The target was 3-methylmercaptopropionyl-CoA ligase.

Target sequence: MINASGFKVWPREVEECLYEHPAVREAAVVGAPDPYRGETVLAYVSCKPGAQVDEAALTAHCRAALAVYKCPRHIHIVDELPKTATGKIQRHALRNALRTGPNT

Starting nanobody, numbered sequentially along the chain: QVQLVETGGGLVQAGGSLRLSCATSGFPARDRGMGWYRQAPGKERELVASILRSGVTSYADSVKGRFTISRDNAKNTISLEMNSLKPDDTAVYYCNIAMRSRGEPDNWGQGTQVTVSS

Backbone model:
């Protein structure tokens, strides 16, 4: 659960919305620290081989399907989500990547 | 069980038109996003058109303005209208359905061959 300015956001609901796009292979939604909201909604998406979708297209889809406070602030399109040896997505690694990456 | 069957491929002269159809079973076509991919000999499969559950469509730049994806909920099908065909459009065309979650099998049809002669 993500707490954005007192609103509860369930990563699974946002992930299911992202999965509605046929280009999406994997989706993971995490909370990131935000000085005004407590947390903000961030999404990571990998695409099926040969599929291309940009962040704007996925964002527009989310805005059409979800209440505004549930929509990801950013959707990062990546080649592969980090996984454990058993194949489970490492959500902690996704949060840490944001903390170590330069903001631009 | 989800099944996808493509039809409508064939041989056509450059500048011609074809209409592909994808019959779906095991789910209502309106319940999930769907797309058309193509794979030319020696190339990777590429997404050329998609239609979301909401009805929003999108297209690869290479086919924009020439291809139109549509959905017929009564027939449980999606279609790809292909106009102004070029030799570069020659490929096997596959319909595909959005996954519901990671770990769900990625469902593909058997494909239909489209050949555009110069």
């Amino acid at each position: 659960m993500i707490n954005a300015s007192g609103f509860k956001v369930w990563p699974r609901e946002v992930e299911e919305c992202l999965y509605e796009h046929p280009a999406v292979r994997e989706a993971a939604v995490v909370g990131a620290p935000d000085p005004y909201r407590g947390e903000t909604v961030l999404a990571y998406v990998s695409c099926k081989p040969g599929a291309q979708v940009d962040e704007a297209a996925l964002t527009a889809h989310c805005r059409a399907a979800l209440a505004v406070y549930k929509c990801p602030r950013h959707i990062h399109i990546v080649d592969e989500l980090p996984k454990t040896a058993t194949g489970k997505i490492q959500r902690h690694a996704l949060r840490n990547a944001l903390r170590t990456g330069p903001n631009t | 069980q989800v099944q996808l069957v493509e039809t409508g491929g064939g041989l056509v002269q450059a500048g011609g038109s074809l209409r592909l159809s994808c019959a779906t079973s095991g789910f209502p076509a309106r319940d999930r996003g769907m797309g058309w991919y193509r794979q030319a000999p020696g190339k990777e499969r590429e997404l050329v058109a998609s239609i979301l559950r909401s009805g929003v469509t999108s297209y690869a730049d290479s086919v924009k303005g020439r291809f139109t994806i549509s959905r017929d909920n009564a027939k449980n099908t999606i279609s790809l209208e292909m106009n102004s065909l070029k030799p570069d459009d020659t490929a096997v065309y596959y319909c595909n359905i959005a996954m519901r979650s990671r770990g769900e099998p990625d469902n593909w049809g058997q494909g239909t061959q489209v050949t555009v002669s110069s």

All structures and binding outcomes here were predicted by computer, not measured.

## Candidate 1: position 53

With Arg53→Leu in the binder's CDR2, predicted binding stayed put. Arginine had formed a salt bridge with target Glu20, whereas leucine lay against that residue. Nonpolar contact apparently made up for the lost charge pair. The starting design remained the running best.

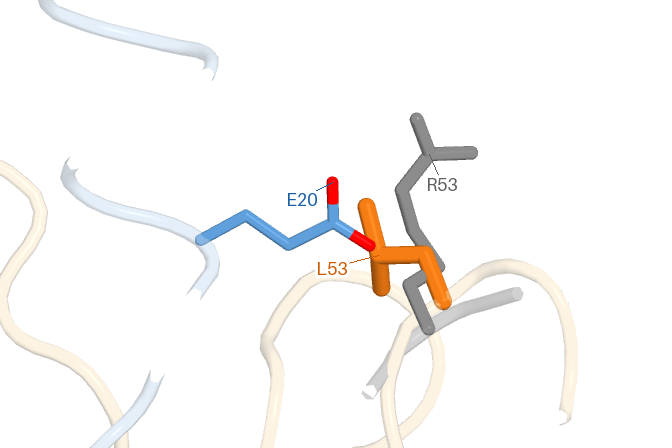
Arg53→Leu beside target Glu20, with the old side chain gray, the new one orange and target residues blue. Only one of the repeated predictions is pictured each time, with dashes for its possible hydrogen bonds; the text goes by what most predictions agree on, which may be fewer bonds.

## Candidate 2: position 50

When Ser50→Ala was made in CDR2, binding was predicted to be comparable. Both small side chains rested on target Pro22, suggesting that the hydroxyl added little against this nonpolar ring. Ser50 was retained.

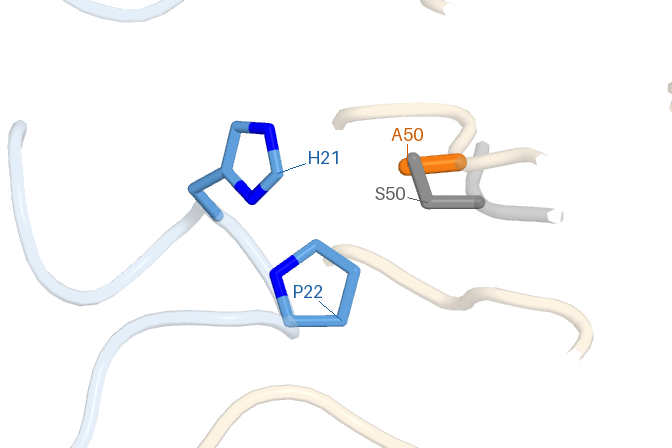
Ser50→Ala with target His21 and Pro22.

## Candidate 3: positions 54, 98 and 102

Introducing Ser54→Tyr in CDR2, with Ala98→Asn and Arg102→Tyr in CDR3, gave tighter predicted binding and a new running best.

Tyr54 covered the target's helical Ala64 and Ala65, where serine had made no lasting contact. Ala98 had leaned on target Glu20 and Pro22; asparagine, whose amide both donates and accepts hydrogen bonds, bonded to the target backbone at Tyr19, His21 and Val24. Arg102 had engaged target Tyr19, Glu26, Gly87 and Ile89, but Tyr102 only grazed target Arg12. The first two replacements offered plausible explanations, though neither was tested alone.

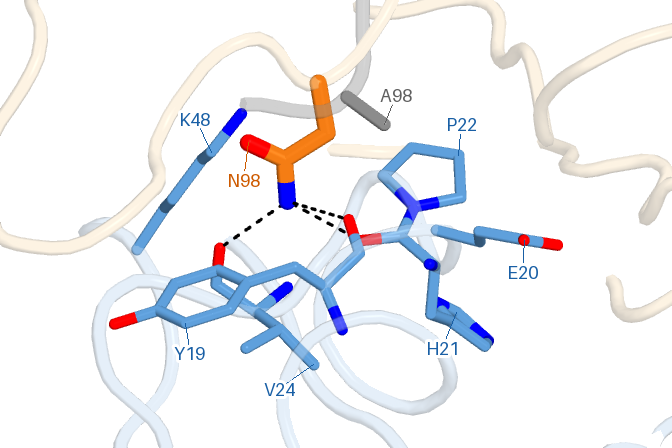
Ala98→Asn among target Tyr19, Glu20, His21, Pro22, Val24 and Lys48.

## Candidate 4: position 28

With Pro28→Leu in CDR1, predicted binding went up, and the replacement joined the running best. Neither residue held a contact with the target, so the effect was presumably indirect, perhaps through freeing the loop from proline's constraint. Binder Asn98 gained a hydrogen bond to target Lys48 and binder Met99 settled against target Tyr19, while binder Gly33 and Arg100 lost hydrogen bonds.

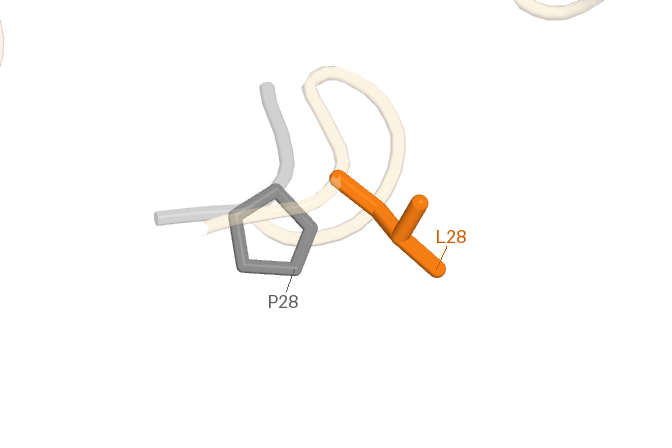
Pro28→Leu, with no target residue close enough to draw.

## Candidate 5: positions 96, 100 and 102

When Asn96→Asp, Arg100→Thr and Tyr102→Phe were made in CDR3, binding was predicted to be far poorer. Asp96 formed a salt bridge with target Lys48 and Thr100 met target Tyr19, where their predecessors had only brushed the surface. However, Tyr102 had by now settled on target Glu26, Lys83 and Ile89, and phenylalanine lost that footing. Binder Met99 also left target Tyr19. The new salt bridge did not rescue the set, which was dropped.

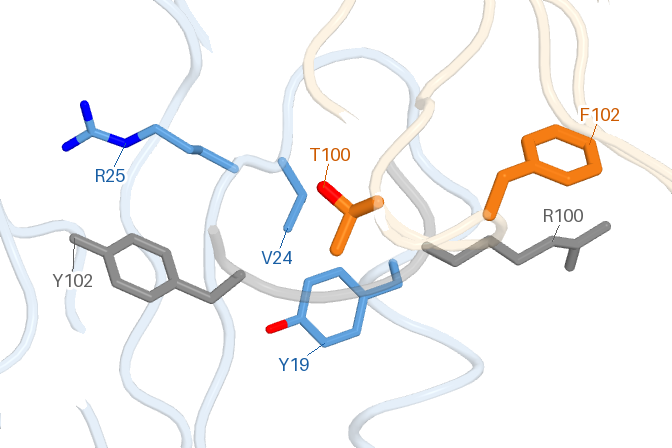
Tyr102→Phe and Arg100→Thr near target Tyr19, Val24 and Arg25, with the old binder laid onto the new pose.

## Candidate 6: positions 58, 99 and 102

Introducing Ser58→Thr in CDR2, with Met99→Gln and Tyr102→Thr in CDR3, gave much looser predicted binding, and none was kept. Ser58 had been marginal, while Met99 had touched target Tyr19 and Tyr102 had covered target Glu26, Lys83 and Ile89. The candidate could not be placed reliably on the target, leaving the cause unresolved.

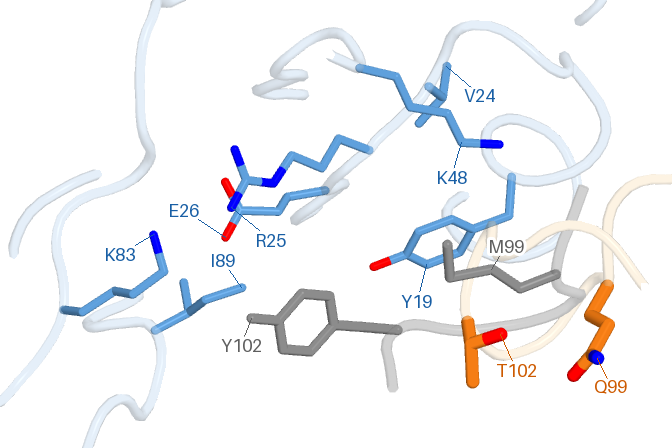
Tyr102→Thr and Met99→Gln with target Tyr19, Glu26, Lys83 and Ile89.

## Candidate 7: position 97

With Ile97→Val in CDR3, predicted binding went down, so isoleucine stayed. Neither side chain consistently reached the target. Removing a methyl group may have shifted its neighbors: binder Leu47 and Asn98 left target Pro22, and binder Met99 left target Tyr19, although hydrogen bonds appeared elsewhere.

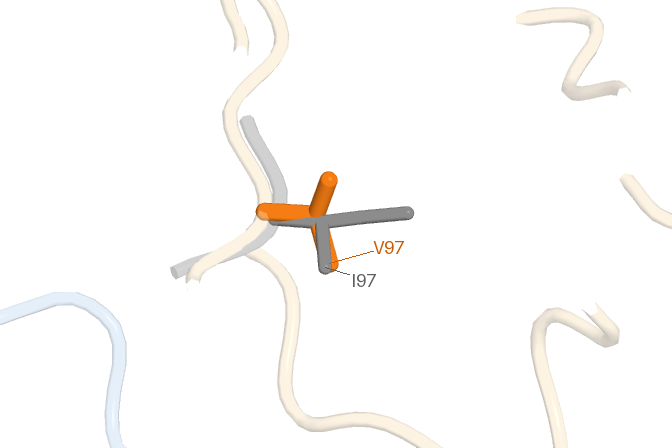
Ile97→Val, with no target residue near enough to show.

## Candidate 8: position 53

When Arg53→Gln was made, binding was predicted to be far poorer, and it was discarded. Arginine had both lain against target Glu20 and paired with its charge; glutamine merely skimmed target His61. Binder Arg32 picked up a salt bridge to that glutamate without restoring the result. Since leucine had been tolerated earlier, position 53 seemed to need contact with Glu20, whether charged or nonpolar.

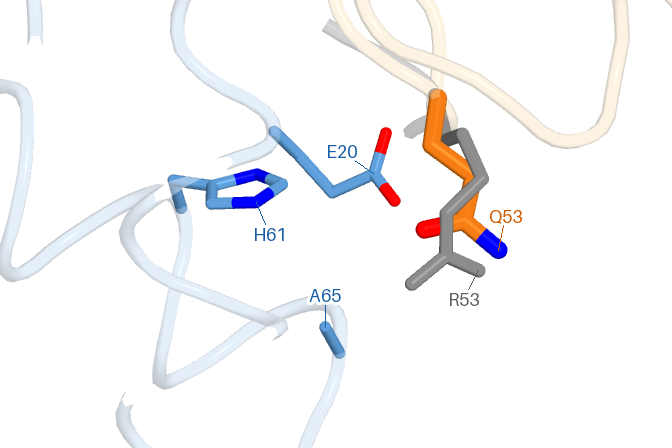
Arg53→Gln with target Glu20, His61 and Ala65.

## Candidate 9: positions 29 and 99

Introducing Ala29→Val in CDR1 and Met99→Lys in CDR3 gave tighter predicted binding, and both entered the running best. Position 29 stayed clear of the target. Lysine's long chain preserved methionine's contact with target Tyr19, and the new residue added a hydrogen bond to the backbone of target Arg25. Binder Asn96 and Tyr102 also gained hydrogen bonds, to target Lys48 and Gly87 respectively. Lysine was the more visible contributor, but the pair was never separated.

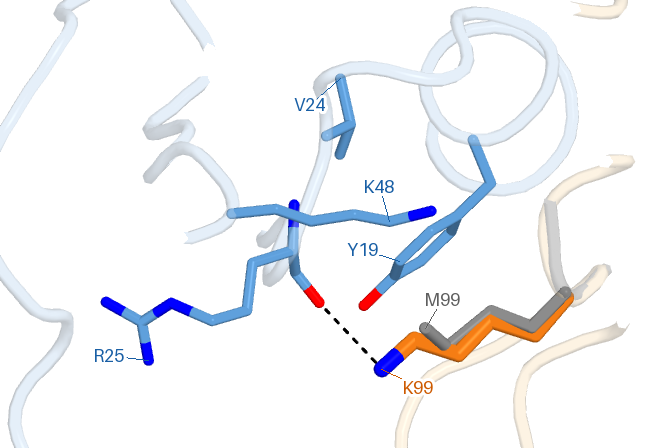
Met99→Lys with target Tyr19, Val24, Arg25 and Lys48.

## Candidate 10: positions 50 and 52

With Ser50→Asn and Leu52→Ile in CDR2, predicted binding fell sharply, and neither was kept. Asn50 still met target Pro22. Leucine had spanned target His21 and His61, whereas isoleucine, which branches nearer the backbone, reached only His61. That gap, or a bulkier polar group beside the proline, may have been responsible.

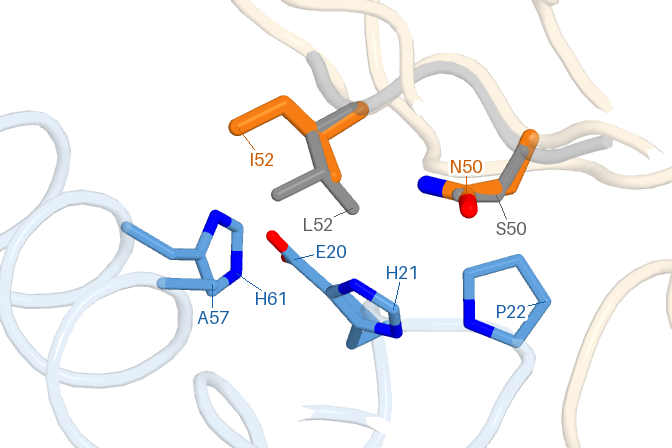
Leu52→Ile and Ser50→Asn with target His21, Pro22 and His61.

## Candidate 11: positions 35 and 53

When Gly35→Thr in CDR1 and Arg53→Pro were made, binding was predicted to be far poorer, and both were dropped. No dependable bound arrangement emerged. Threonine added bulk where glycine had just reached target Pro22, while proline removed the charge that paired with target Glu20 and could have distorted CDR2.

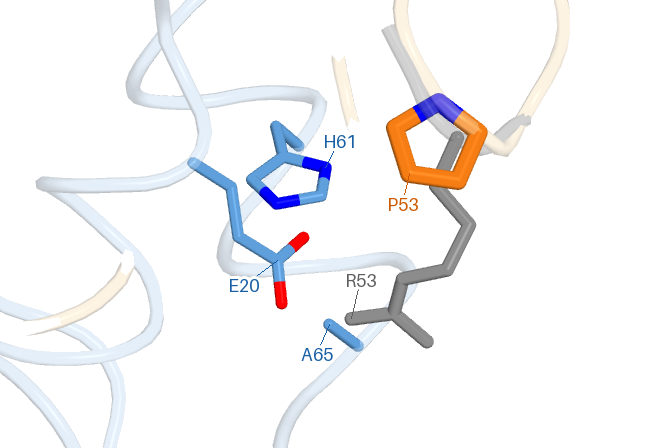
Arg53→Pro near target Glu20, His61 and Ala65, with the variant laid onto the earlier design's pose.

## Candidate 12: positions 96, 98 and 100

Introducing Asn96→Thr, Asn98→Ala and Arg100→Gln gave much looser predicted binding, leaving the running best unchanged. Thr96 lost the hydrogen bond to target Lys48. Ala98 rested on target Glu20 and Pro22 but could not reproduce asparagine's bonds to Lys48 and the target backbone. Position 100 remained peripheral. Dismantling this polar network, along with framework contacts from binder Tyr37 and Glu46, probably explained the decline.

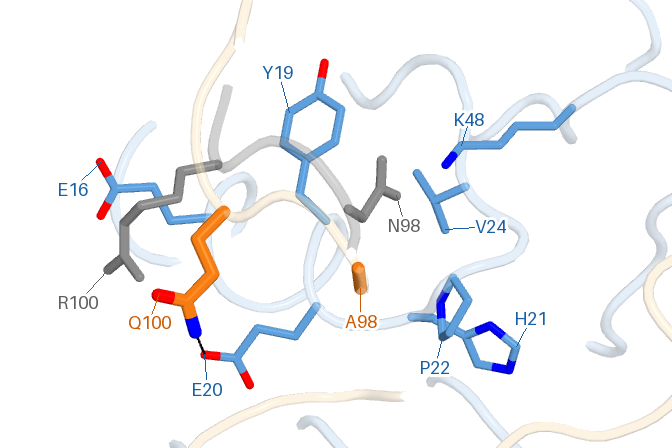
Asn98→Ala and Arg100→Gln with target Glu16, Tyr19, Glu20, Pro22 and Lys48.

## Candidate 13: position 102

With Tyr102→Ser, predicted binding held steady, and tyrosine was retained. Serine gave up the contacts with target Glu26, Lys83, Gly87 and Ile89, keeping just the hydrogen bond from its own backbone to target Tyr19. The ring's broad footprint thus seemed dispensable, a reason not to blame its loss alone for candidates 5 and 6.

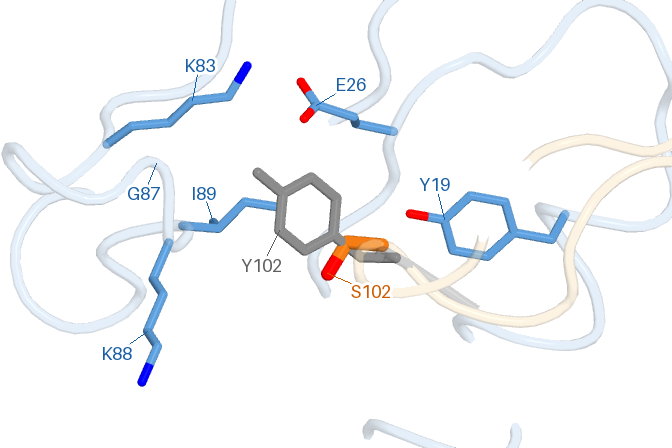
Tyr102→Ser with target Tyr19, Glu26, Lys83, Gly87 and Ile89.

## Candidate 14: positions 96 and 102

When Asn96→Tyr and Tyr102→Gln were made, binding was predicted to be poorer, and the pair was set aside. Gln102 kept the backbone bond to target Tyr19 and contact with target Ile89. Tyr96 preserved the hydrogen bond to target Lys48 and pressed against it and Pro22, but binder Asn98 lost its own bond to that lysine. Given the tolerance for serine at 102, crowding at 96 was the likelier cause.

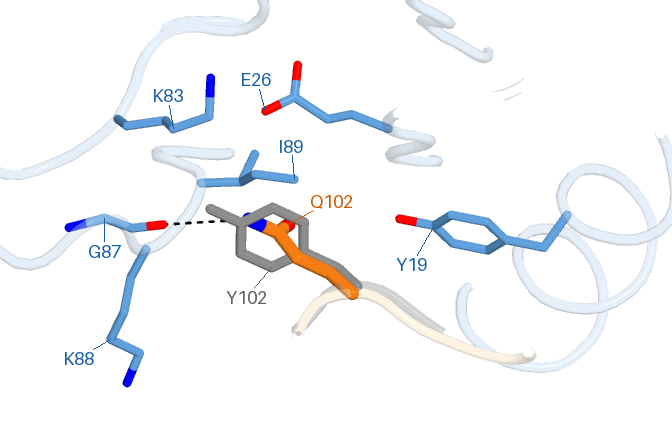
Tyr102→Gln with target Tyr19, Glu26, Lys83, Gly87 and Ile89.

## Candidate 15: position 101

Introducing Ser101→Val in CDR3 left predicted binding level, and serine stayed. Serine had brushed target Tyr19, and valine made only glancing contact with target Arg12, Glu16 and Tyr19. Binder Tyr102 lost its backbone bond to Tyr19 while binder Glu44 reached target Gly50, so that bond did not appear essential either.

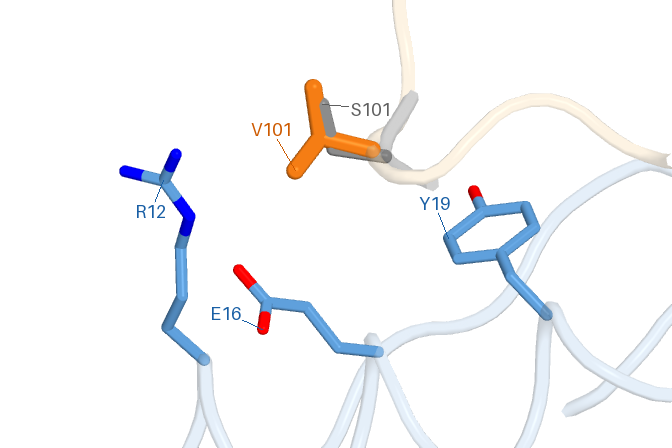
Ser101→Val with target Arg12, Glu16 and Tyr19.

## Candidate 16: positions 33, 35 and 54

With Gly33→Ser and Gly35→Ser in CDR1, plus Tyr54→His, predicted binding dropped steeply, and none was carried forward. Both serines met target Pro22, and Ser33 hydrogen-bonded to target Glu20, where the glycines had made only faint contact. Yet binder Arg53 lost its salt bridge to Glu20, with binder Arg32 forming one instead, as in candidate 8. The smaller His54 covered target Ala64 but no longer Ala65. The added contacts may have displaced more useful ones.

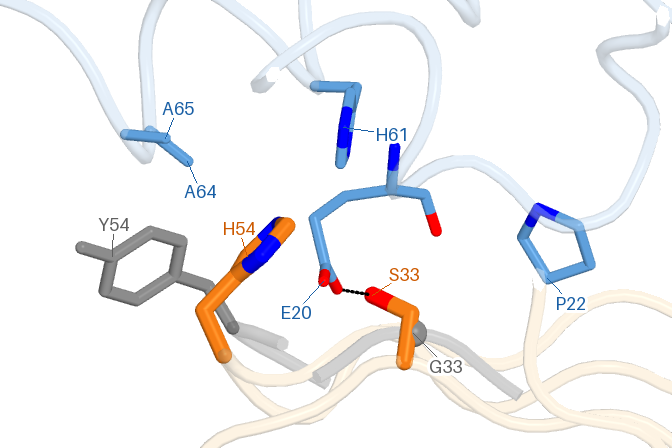
Tyr54→His and Gly33→Ser with target Glu20, Pro22, Ala64 and Ala65.

## Candidate 17: positions 54, 56 and 97

When Tyr54→Phe and Val56→Ser in CDR2 were made alongside Ile97→Val, binding was predicted to be better, giving a new running best. Phenylalanine kept tyrosine's contacts with target Ala64 and Ala65 and added His61, plausibly because a ring without a hydroxyl suited this largely nonpolar helix face. Positions 56 and 97 had no lasting target contact before or after. Val97 had been unfavorable alone in an earlier background, so its inclusion did not show that it helped.

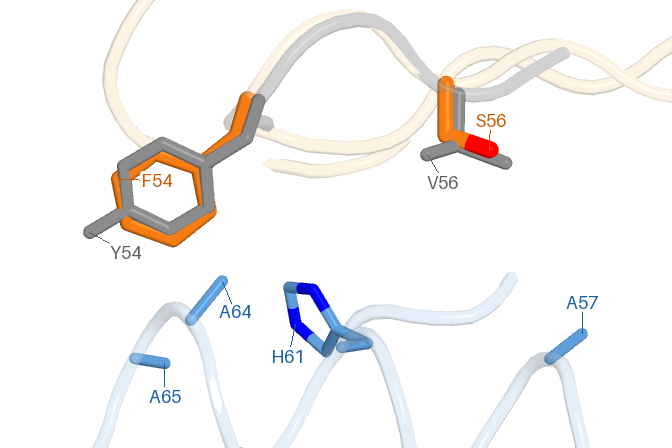
Tyr54→Phe and Val56→Ser with target Ala57, His61, Ala64 and Ala65.

## Candidate 18: positions 34, 52 and 54

Introducing Met34→His in CDR1, with Leu52→His and Phe54→Tyr, gave much looser predicted binding, and the set was dropped. His52 hydrogen-bonded to target His61 but lost leucine's contact with target His21, while Tyr54 withdrew from His61. Position 34 remained marginal at the interface, though it usually points into the nanobody core, where histidine might fit poorly.

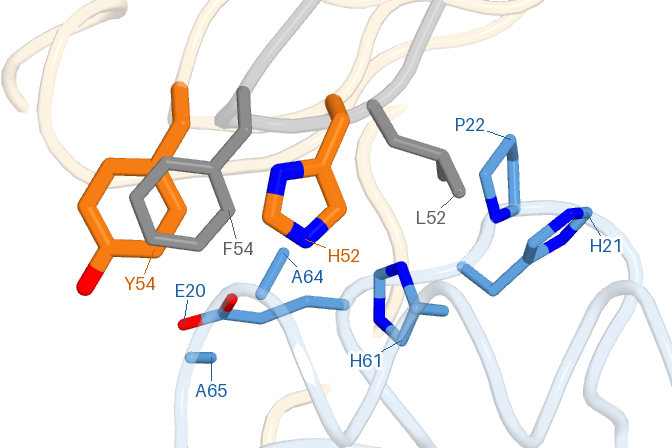
Leu52→His and Phe54→Tyr with target His21, His61, Ala64 and Ala65.

## What the predictions favor

Candidate 17 was the best overall, with a confidently modelled interface and far better predicted binding than the start. It carried Pro28→Leu, Ala29→Val, Ser54→Phe, Val56→Ser, Ile97→Val, Ala98→Asn, Met99→Lys and Arg102→Tyr.

Final sequence: QVQLVETGGGLVQAGGSLRLSCATSGFLVRDRGMGWYRQAPGKERELVASILRFGSTSYADSVKGRFTISRDNAKNTISLEMNSLKPDDTAVYYCNVNKRSYGEPDNWGQGTQVTVSS

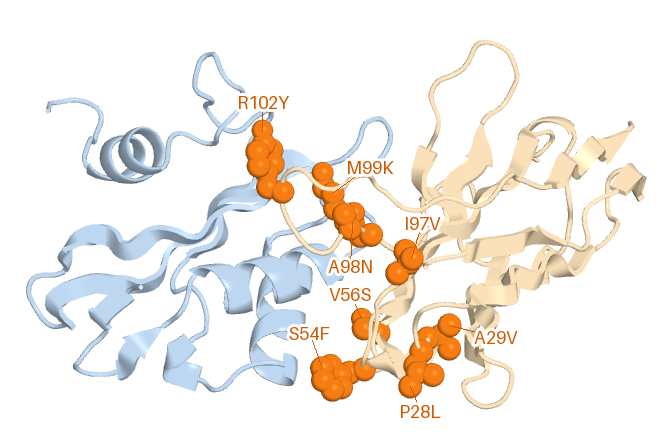
The final complex, with the target pale blue, the binder pale orange and side chains differing from the start as orange spheres.

In CDR2, the predictions favored a small residue at 50 against target Pro22, leucine at 52 across target His21 and His61, and phenylalanine at 54 over target His61, Ala64 and Ala65. Position 53 did best when engaging target Glu20, through arginine or leucine.

In CDR3, they favored compact amides at 96 and 98 for target Lys48 and the nearby target backbone, and lysine at 99 for target Tyr19 and Arg25. Binder Asp106 paired with target Lys48, while framework Tyr37, Glu44, Glu46 and Leu47 lined the target loops around Pro22 and Gly50. Positions 101 and 102 tolerated some change.

The clearest replacement to avoid was glutamine at 53. Enlarging binder Gly33 or Gly35, or replacing Leu52 or Asn96, also accompanied poorer predictions, though only in combinations. A new hydrogen bond or salt bridge often failed to help when established contacts were lost alongside it.